An arginine sits at one end of this binding site, its positive charge held out from a helix just beyond a stretch of leucines and isoleucine. The target is an HTH merR-type domain-containing protein from Hahella, possibly just one domain of it, and the binder is a nanobody. Every structure and every change in binding described here comes from computation rather than measurement.

Target sequence: MAREIKIDVTYSFTLGELSDRAGVSPDFILELVDLGVLEPTRKDKVLIFESRSLARLQRARRLQRDLDVNLPGIAMCLDLLDEIKQLRWEIDNLRRLHKSEFEE

Starting nanobody: QVQLVETGGGLVQAGGSLRLSCAASGNTSFLDAFGWFRQAPGKQRELVAAIFPGVPDIYADSVKGRFTISRDNTKGSVYLQMNSLKPEDTAVYYCAALAEDDDLGFSFYWGRGTQVTVSS

Structure prediction before any mutation:
Amino acid sequence: MAREIKIDVTYSFTLGELSDRAGVSPDFILELVDLGVLEPTRKDKVLIFESRSLARLQRARRLQRDLDVNLPGIAMCLDLLDEIKQLRWEIDNLRRLHKSEFEE
Amino acid sequence: QVQLVETGGGLVQAGGSLRLSCAASGNTSFLDAFGWFRQAPGKQRELVAAIFPGVPDIYADSVKGRFTISRDNTKGSVYLQMNSLKPEDTAVYYCAALAEDDDLGFSFYWGRGTQVTVSS
């Protein structure tokens, strides 16, 4: 992650492109949109998905296969996992700052 | 090796209450989140409630205002207080725990389940 230059490039997918990249049916993607798990925009009556939608979709597929949980349950699990990941990132950043100050 | 054991299930009349307990034992220090799932016969398993420190507790819409998840960190136990029970709450209730790995991986640990039956 850290080696790649952060270029402010917007990657987006149509429904078909996202379906192909994630290896899931378009119907599964549309169900996640209905549940608010994925929030595409409409451009000229076409749904456009941002790059973060791919990672969320892949996690949803994994939860579906591994847990045999209904789609509302998958949506709730994804929200929880996002919050855990964010809190861990913040904790790790705080720890690196304190470690750096200590070792100075 | 994590072990989860549910207790507190049983038969109750509609409008009644039950409190489920989940005892977690073994090497549990790496577990991030805990939750309760339920599965009625012939239906998919659904998430009922989940708890993680620093995150608001989450609940399925069907149980909001009636069920409360809580955790006793001293005992390592997780609870589900179920009030105003309805026949549609009838299911096997499973305690679950989650540990998230660095690379988008995660592990789930399941209890054996406890039957809750709500009669009309």

Residues are numbered sequentially along each chain, not by an antibody scheme. The arginine is the target's R88, which starts out in salt bridges with the binder's D32 and E100. The site is mostly helical, with hydrophobic residues such as L63, L67, M76, L80 and I84 among charged ones. The binder's CDR loops cover much of it, while its framework meets M76 and the target loop at V69 and N70.

Each trial mutates the binder and is compared with the incumbent, the best design so far.

## Trial 1: L104T/F108N

With L104T/F108N in CDR3, predicted affinity falls. In the starting design, L104 only grazes the target's R59 and R62, while F108 rests against its L63 and L67. The variant cannot be placed on the target reliably. Trading an aromatic ring for a small polar amide plausibly leaves those leucines uncovered, though either mutation could contribute.

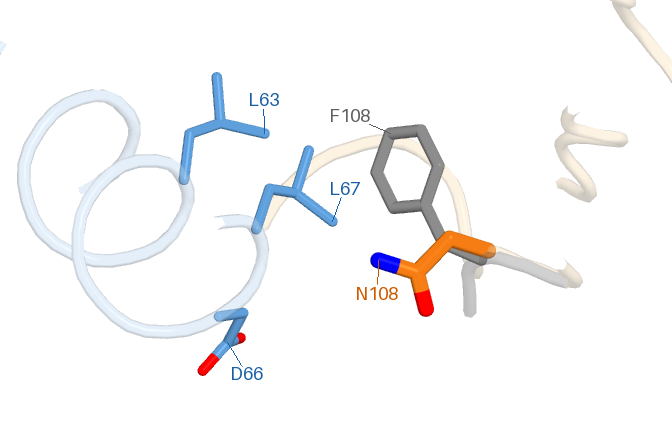
F108N near the target's L63, D66 and L67, with the variant laid onto the earlier pose and the old side chain in gray, the new one in orange and target residues in blue. The close-ups each come from a single predicted structure, whose polar contacts are dashed; the description keeps to bonds found in a majority of the models.

## Trial 2: G105V

G105V, also in CDR3, lowers predicted affinity. The glycine makes only glancing contact with the target's R62, and the valine variant has no dependable pose. Glycine allows backbone angles that a branched residue resists, so the loop may need it for shape.

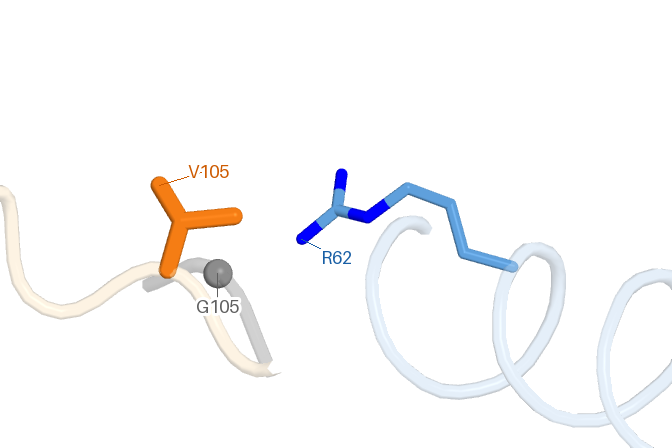
G105V beside the target's R62.

## Trial 3: E100S/L104D

E100S/L104D raises predicted affinity and becomes the incumbent. In CDR3, E100 gives up its salt bridges with the target's R59 and R88, but serine keeps the backbone hydrogen bond to R88 and adds another hydrogen bond to it. Position 104 goes from brushing R59 and R62 to a salt bridge with the target's K85. The negative charge may be better placed there, although the two mutations are not tested separately.

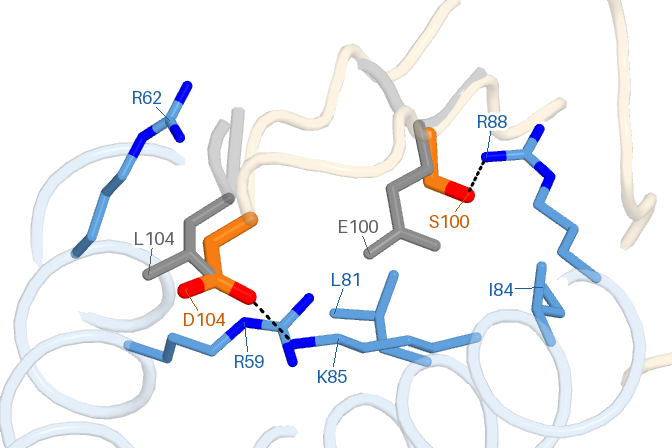
E100S/L104D among the target's R59, R62, K85 and R88.

## Trial 4: D102S/F106P

Predicted affinity falls sharply with D102S/F106P, both in CDR3. D102 has little contact with the target's R88, but F106 lies against its R62, L63 and L81 and makes a backbone hydrogen bond to R62. No reliable pose emerges for the variant. Proline removes the aromatic ring and constrains the backbone, making it the likelier culprit.

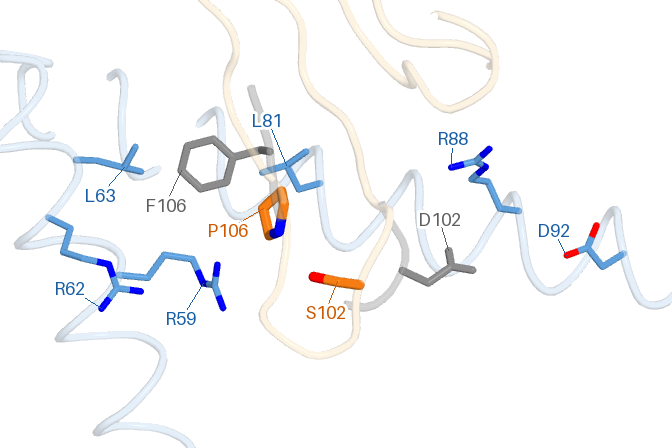
D102S/F106P with the target's R62, L63, L81 and R88.

## Trial 5: V55N/F108L

V55N/F108L brings a large fall in predicted affinity. In the incumbent, V55 of CDR2 leans on the target's E83, and F108 covers its L63 and L67. The variant's placement is too uncertain to read new contacts from. Both positions lose nonpolar surface, which may account for the result.

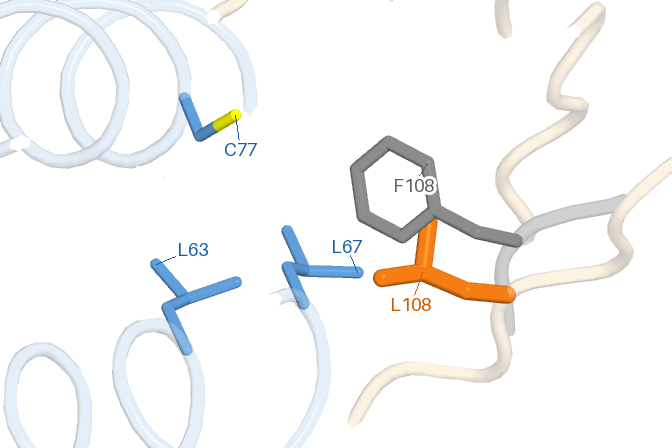
F108L near the target's L63, L67 and C77.

## Trial 6: F106Q

For F106Q, predicted affinity falls. The phenylalanine's contacts with the target's R62, L63 and L81 give way to an uncertain pose. This mutation comes alone, and it suggests that a flexible polar side chain is a poor substitute for a ring against those leucines.

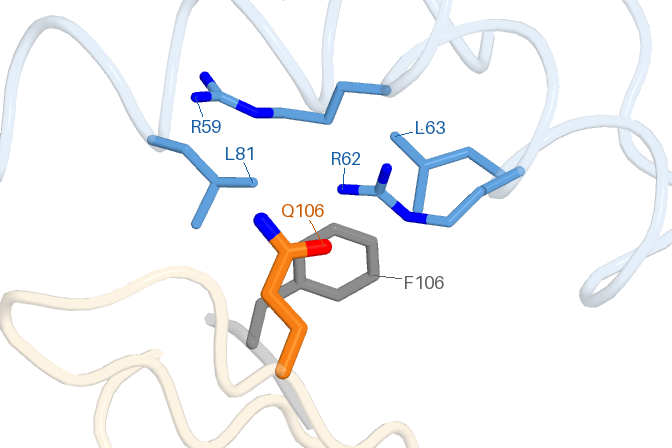
F106Q among the target's R59, R62, L63 and L81.

## Trial 7: F106W

F106W lifts predicted affinity and joins the incumbent. Tryptophan keeps the contacts with the target's R62, L63 and L81, reaches R59, and hydrogen bonds to D66, while the backbone bond to R62 goes. The indole seems well suited to this mixed surface, offering a broad face for leucines and arginine stems along with an NH for an acid. In the framework, the binder's R45 gains contact with the target's V69 and loses a backbone hydrogen bond with D68.

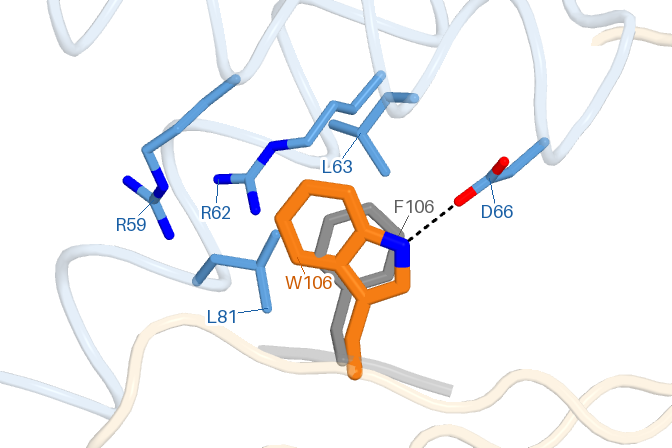
F106W with the target's R59, R62, L63, D66 and L81.

## Trial 8: A50R/F108L

A50R/F108L sends predicted affinity steeply down. A50 in CDR2 just reaches the target's L80, and F108 sits over its L63 and L67. The variant finds no convincing pose. A positive charge beside L80 may be costly, as may losing the ring at 108, and this pair cannot distinguish the two.

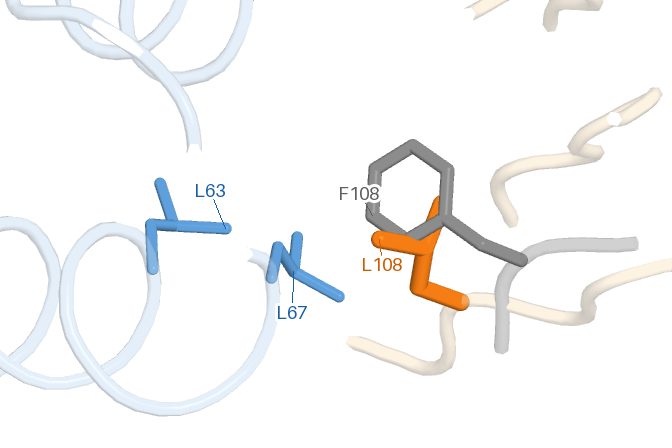
F108L beside the target's L63 and L67.

## Trial 9: A99L

Predicted affinity falls with A99L. Neither alanine nor leucine at this CDR3 position touches the target consistently, so the contacts do not explain the result.

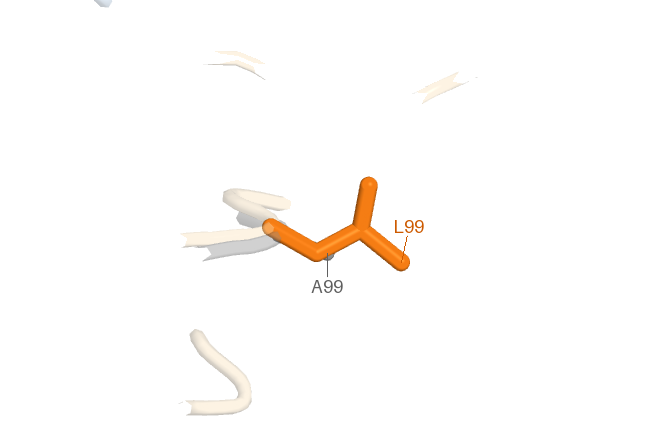
A99L, with no target residue close enough to be drawn.

## Trial 10: W106I

With W106I, predicted affinity falls a long way. Isoleucine still meets the target's R59 and L81, but loses R62, L63 and the hydrogen bond to D66. The binder's D102 is no longer close to the like charge of the target's D92, yet that does not compensate. Hydrophobicity alone appears insufficient at 106, where the breadth of a ring probably matters.

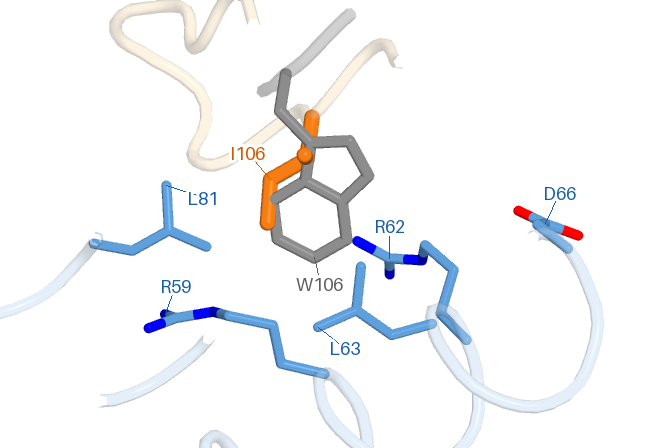
W106I among the target's R59, R62, L63, D66 and L81.

## Trial 11: F52L/I58K

Predicted affinity rises with F52L/I58K in CDR2, and both mutations are kept. F52 touches the target's I84 and L87, and leucine adds L80 and E83. At 58, lysine gives up isoleucine's contact with M76, holds on to L80 and forms a salt bridge with E83. Closer hydrophobic fit and a complementary charge could both help.

Elsewhere, the binder's A50 settles against the target's L80, and its L98 and S100 against I84. The binder's D102 moves clear of the target's D92, while an S100 hydrogen bond to R88 and a D104 salt bridge with R59 are lost.

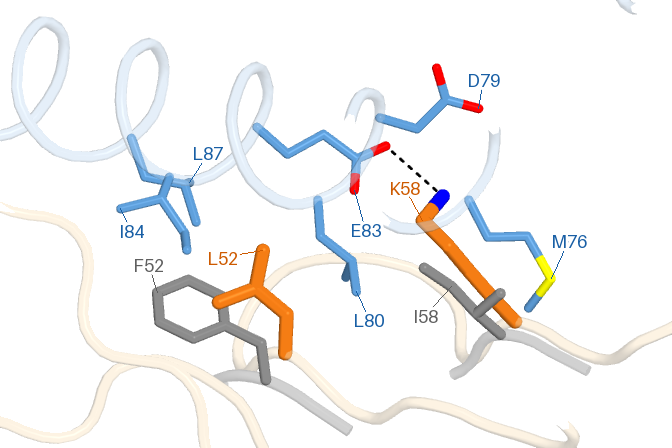
F52L/I58K with the target's M76, L80, E83, I84 and L87.

## Trial 12: A50Y/D104W

A50Y/D104W gives a rise in predicted affinity and becomes the incumbent. Where alanine reaches only the target's L80, tyrosine also covers M76 and hydrogen bonds to E83. At 104, the salt bridge with the target's K85 is replaced by tryptophan lying against R59 and K85, with a backbone hydrogen bond to R62. Arginine and lysine have long nonpolar stems, so a ring may suit them as well as an acid does. Neither mutation can be credited alone.

The binder's A33 and L98 also gain contact with the target's L80, and D102 gains a backbone hydrogen bond to K85. The binder's K58 leaves L80, and its S100 leaves I84.

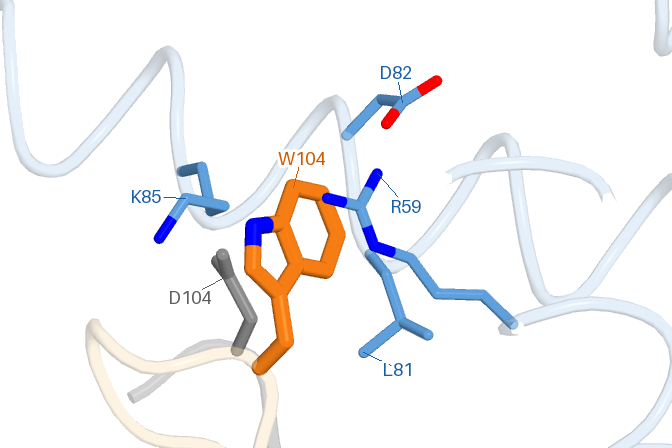
D104W near the target's R59, L81, D82 and K85.

## Trial 13: W104L/W106Y

W104L/W106Y lowers predicted affinity. Leucine at 104 loses the target's R59 and K85 and only skims R62. Tyrosine at 106 keeps L63, L81 and the hydrogen bond to D66, but no longer covers R59 or R62. The binder's D102 also loses its bonds to the target's K85 and R88, and V55 loses L87. The smaller side chains seem to leave the basic residues poorly covered.

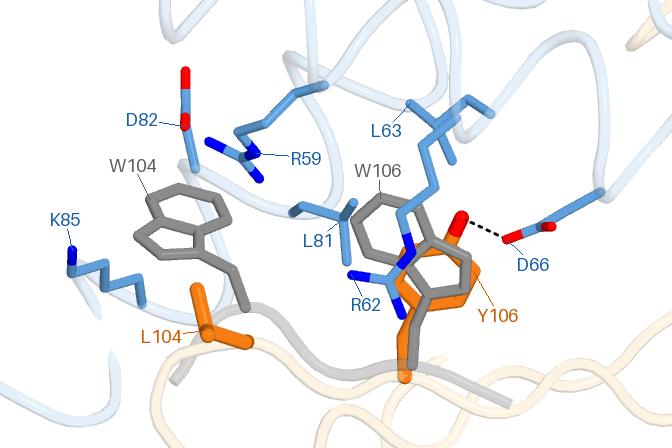
W104L/W106Y with the target's R59, R62, L63, D66, L81 and K85.

## Trial 14: A33N/L52A

A large fall in predicted affinity follows A33N/L52A. In CDR1, alanine's contact with the target's L80 becomes a faint touch of asparagine on I84. At 52, alanine retains I84 but loses L80, E83 and L87. The binder's Y50 also slips off the target's M76, and D102 again nears the target's D92. K58 regains its contact with L80, but the pair probably leaves this hydrophobic face underfilled.

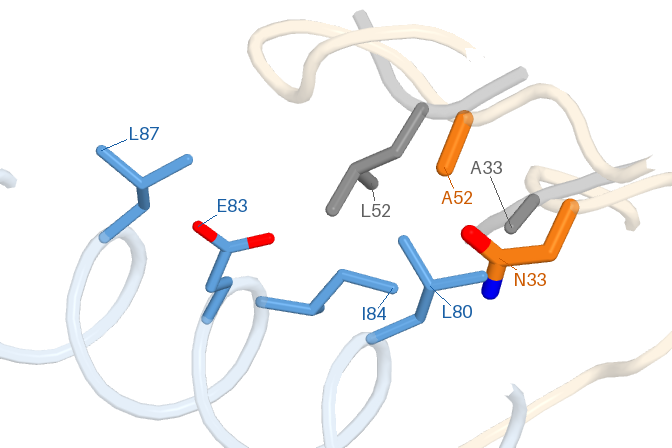
A33N/L52A near the target's L80, E83, I84 and L87.

## Trial 15: V55N/S100D

Under V55N/S100D, predicted affinity falls. Asparagine at 55 keeps valine's contact with the target's L87 and hydrogen bonds to E83. Aspartate at 100 touches the target's R88 without forming a salt bridge, and serine's backbone hydrogen bond is gone. The binder's framework gains contacts with the target's C77 and D68, but A33 loses L80, D102 loses K85 and W104 loses R59. An acid near an arginine does not guarantee a pairing, and here it may unsettle CDR3.

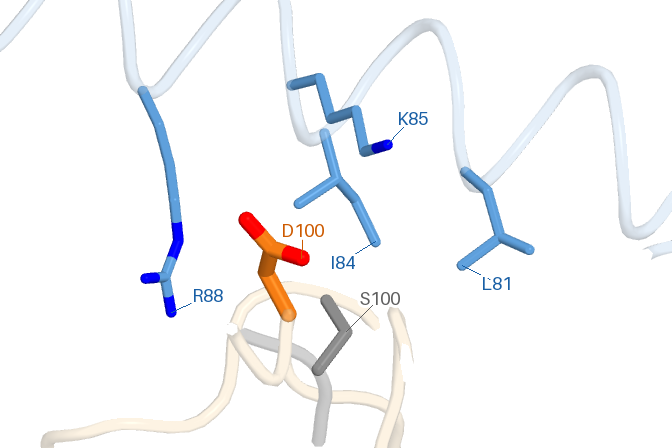
S100D among the target's L81, I84, K85 and R88.

## Trial 16: V55L/F108L

V55L/F108L reduces predicted affinity. Leucine at 55 meets the target's E83 and L87 just as valine does, while leucine at 108 keeps L67 but loses L63. The binder's W106 also loses its hydrogen bond to D66, and L98 its contact with I84. The contacts point toward 108, although F108L is never tested alone.

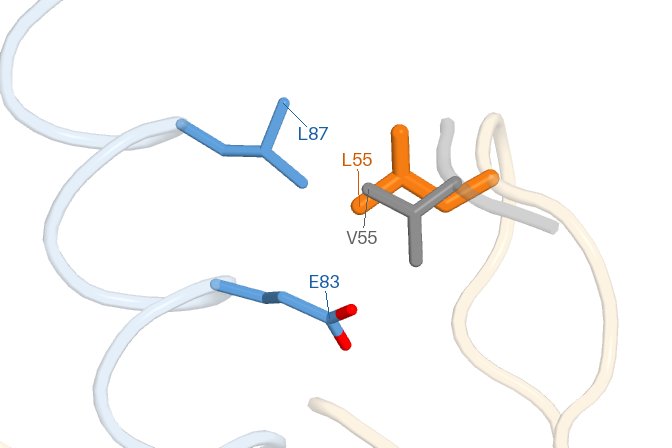
V55L beside the target's E83 and L87.

## Trial 17: D32T/L98S

Predicted affinity falls heavily with D32T/L98S. In the incumbent, D32 of CDR1 touches the target's I84 and forms a salt bridge with R88, while L98 of CDR3 sits against L80 and I84. The variant has no trustworthy pose, plausibly because it sheds a charge pair and hydrophobic cover together.

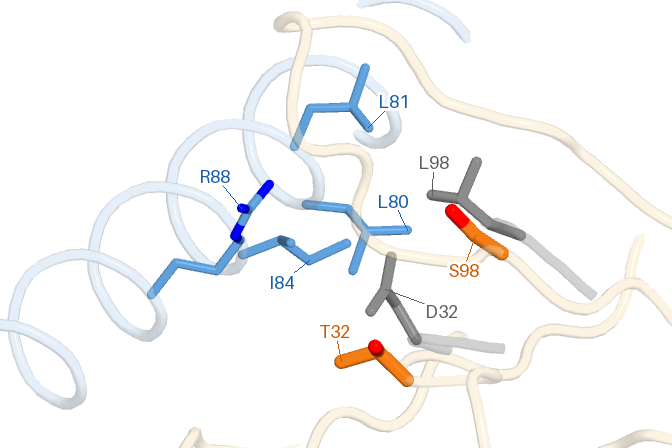
D32T/L98S with the target's L80, L81, I84 and R88.

## Trial 18: L52Q/F108W

L52Q/F108W causes a steep fall in predicted affinity. The pose shifts, and neither new residue holds a consistent contact. Position 52 loses the target's L80, E83, I84 and L87, and position 108 loses L63 and L67. Glutamine may be too polar for its place, or tryptophan too bulky for its own.

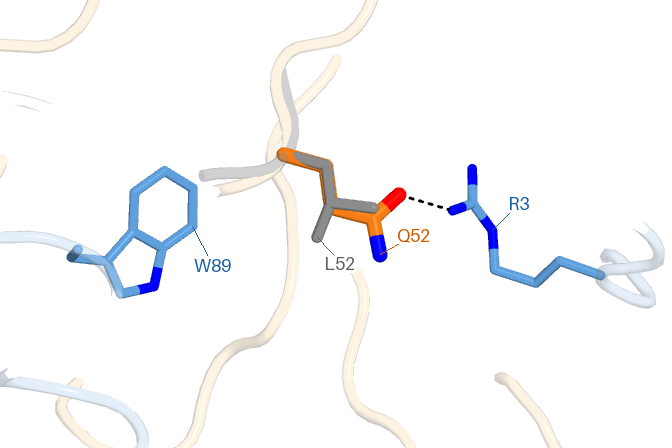
L52Q with the target's R3 and W89, the old binder laid onto the new pose.

## The final design

The best design is the one from trial 12, carrying A50Y/F52L/I58K/E100S/L104W/F106W relative to the start. Its predicted affinity is far higher, and its interface is modelled with confidence.

Final nanobody: QVQLVETGGGLVQAGGSLRLSCAASGNTSFLDAFGWFRQAPGKQRELVAYILPGVPDKYADSVKGRFTISRDNTKGSVYLQMNSLKPEDTAVYYCAALASDDDWGWSFYWGRGTQVTVSS

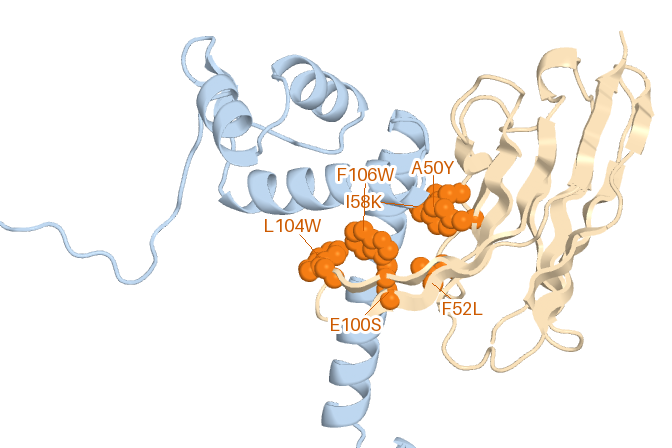
The whole final complex, with the target in pale blue, the binder in pale orange and the side chains that differ from the start as orange spheres.

## What this target wants

The predictions favor aromatic side chains in CDR3. The clearest case is tryptophan at 106, which spans the target's R59, R62, L63 and L81 and hydrogen bonds to D66. Evidence from paired mutations supports tryptophan at 104, against R59 and K85, and phenylalanine at 108, over L63 and L67.

On the target's M76, L80, I84 and L87, the predictions favor close nonpolar cover from the binder's A33, Y50, L52, V55 and L98, with Y50 and K58 supplying polar partners for the target's E83. The target's R88 is served by acids at binder positions 32 and 102 and by the backbone of a small, neutral S100. The framework, unchanged throughout, holds the target loop from D68 to N70.

The predictions argue against glutamine or isoleucine at 106, valine in place of G105 and leucine in place of A99. More tentatively, since these changes come only in pairs, they advise against replacing F108, returning an acid to 100, or putting small or polar residues at 52 and 98.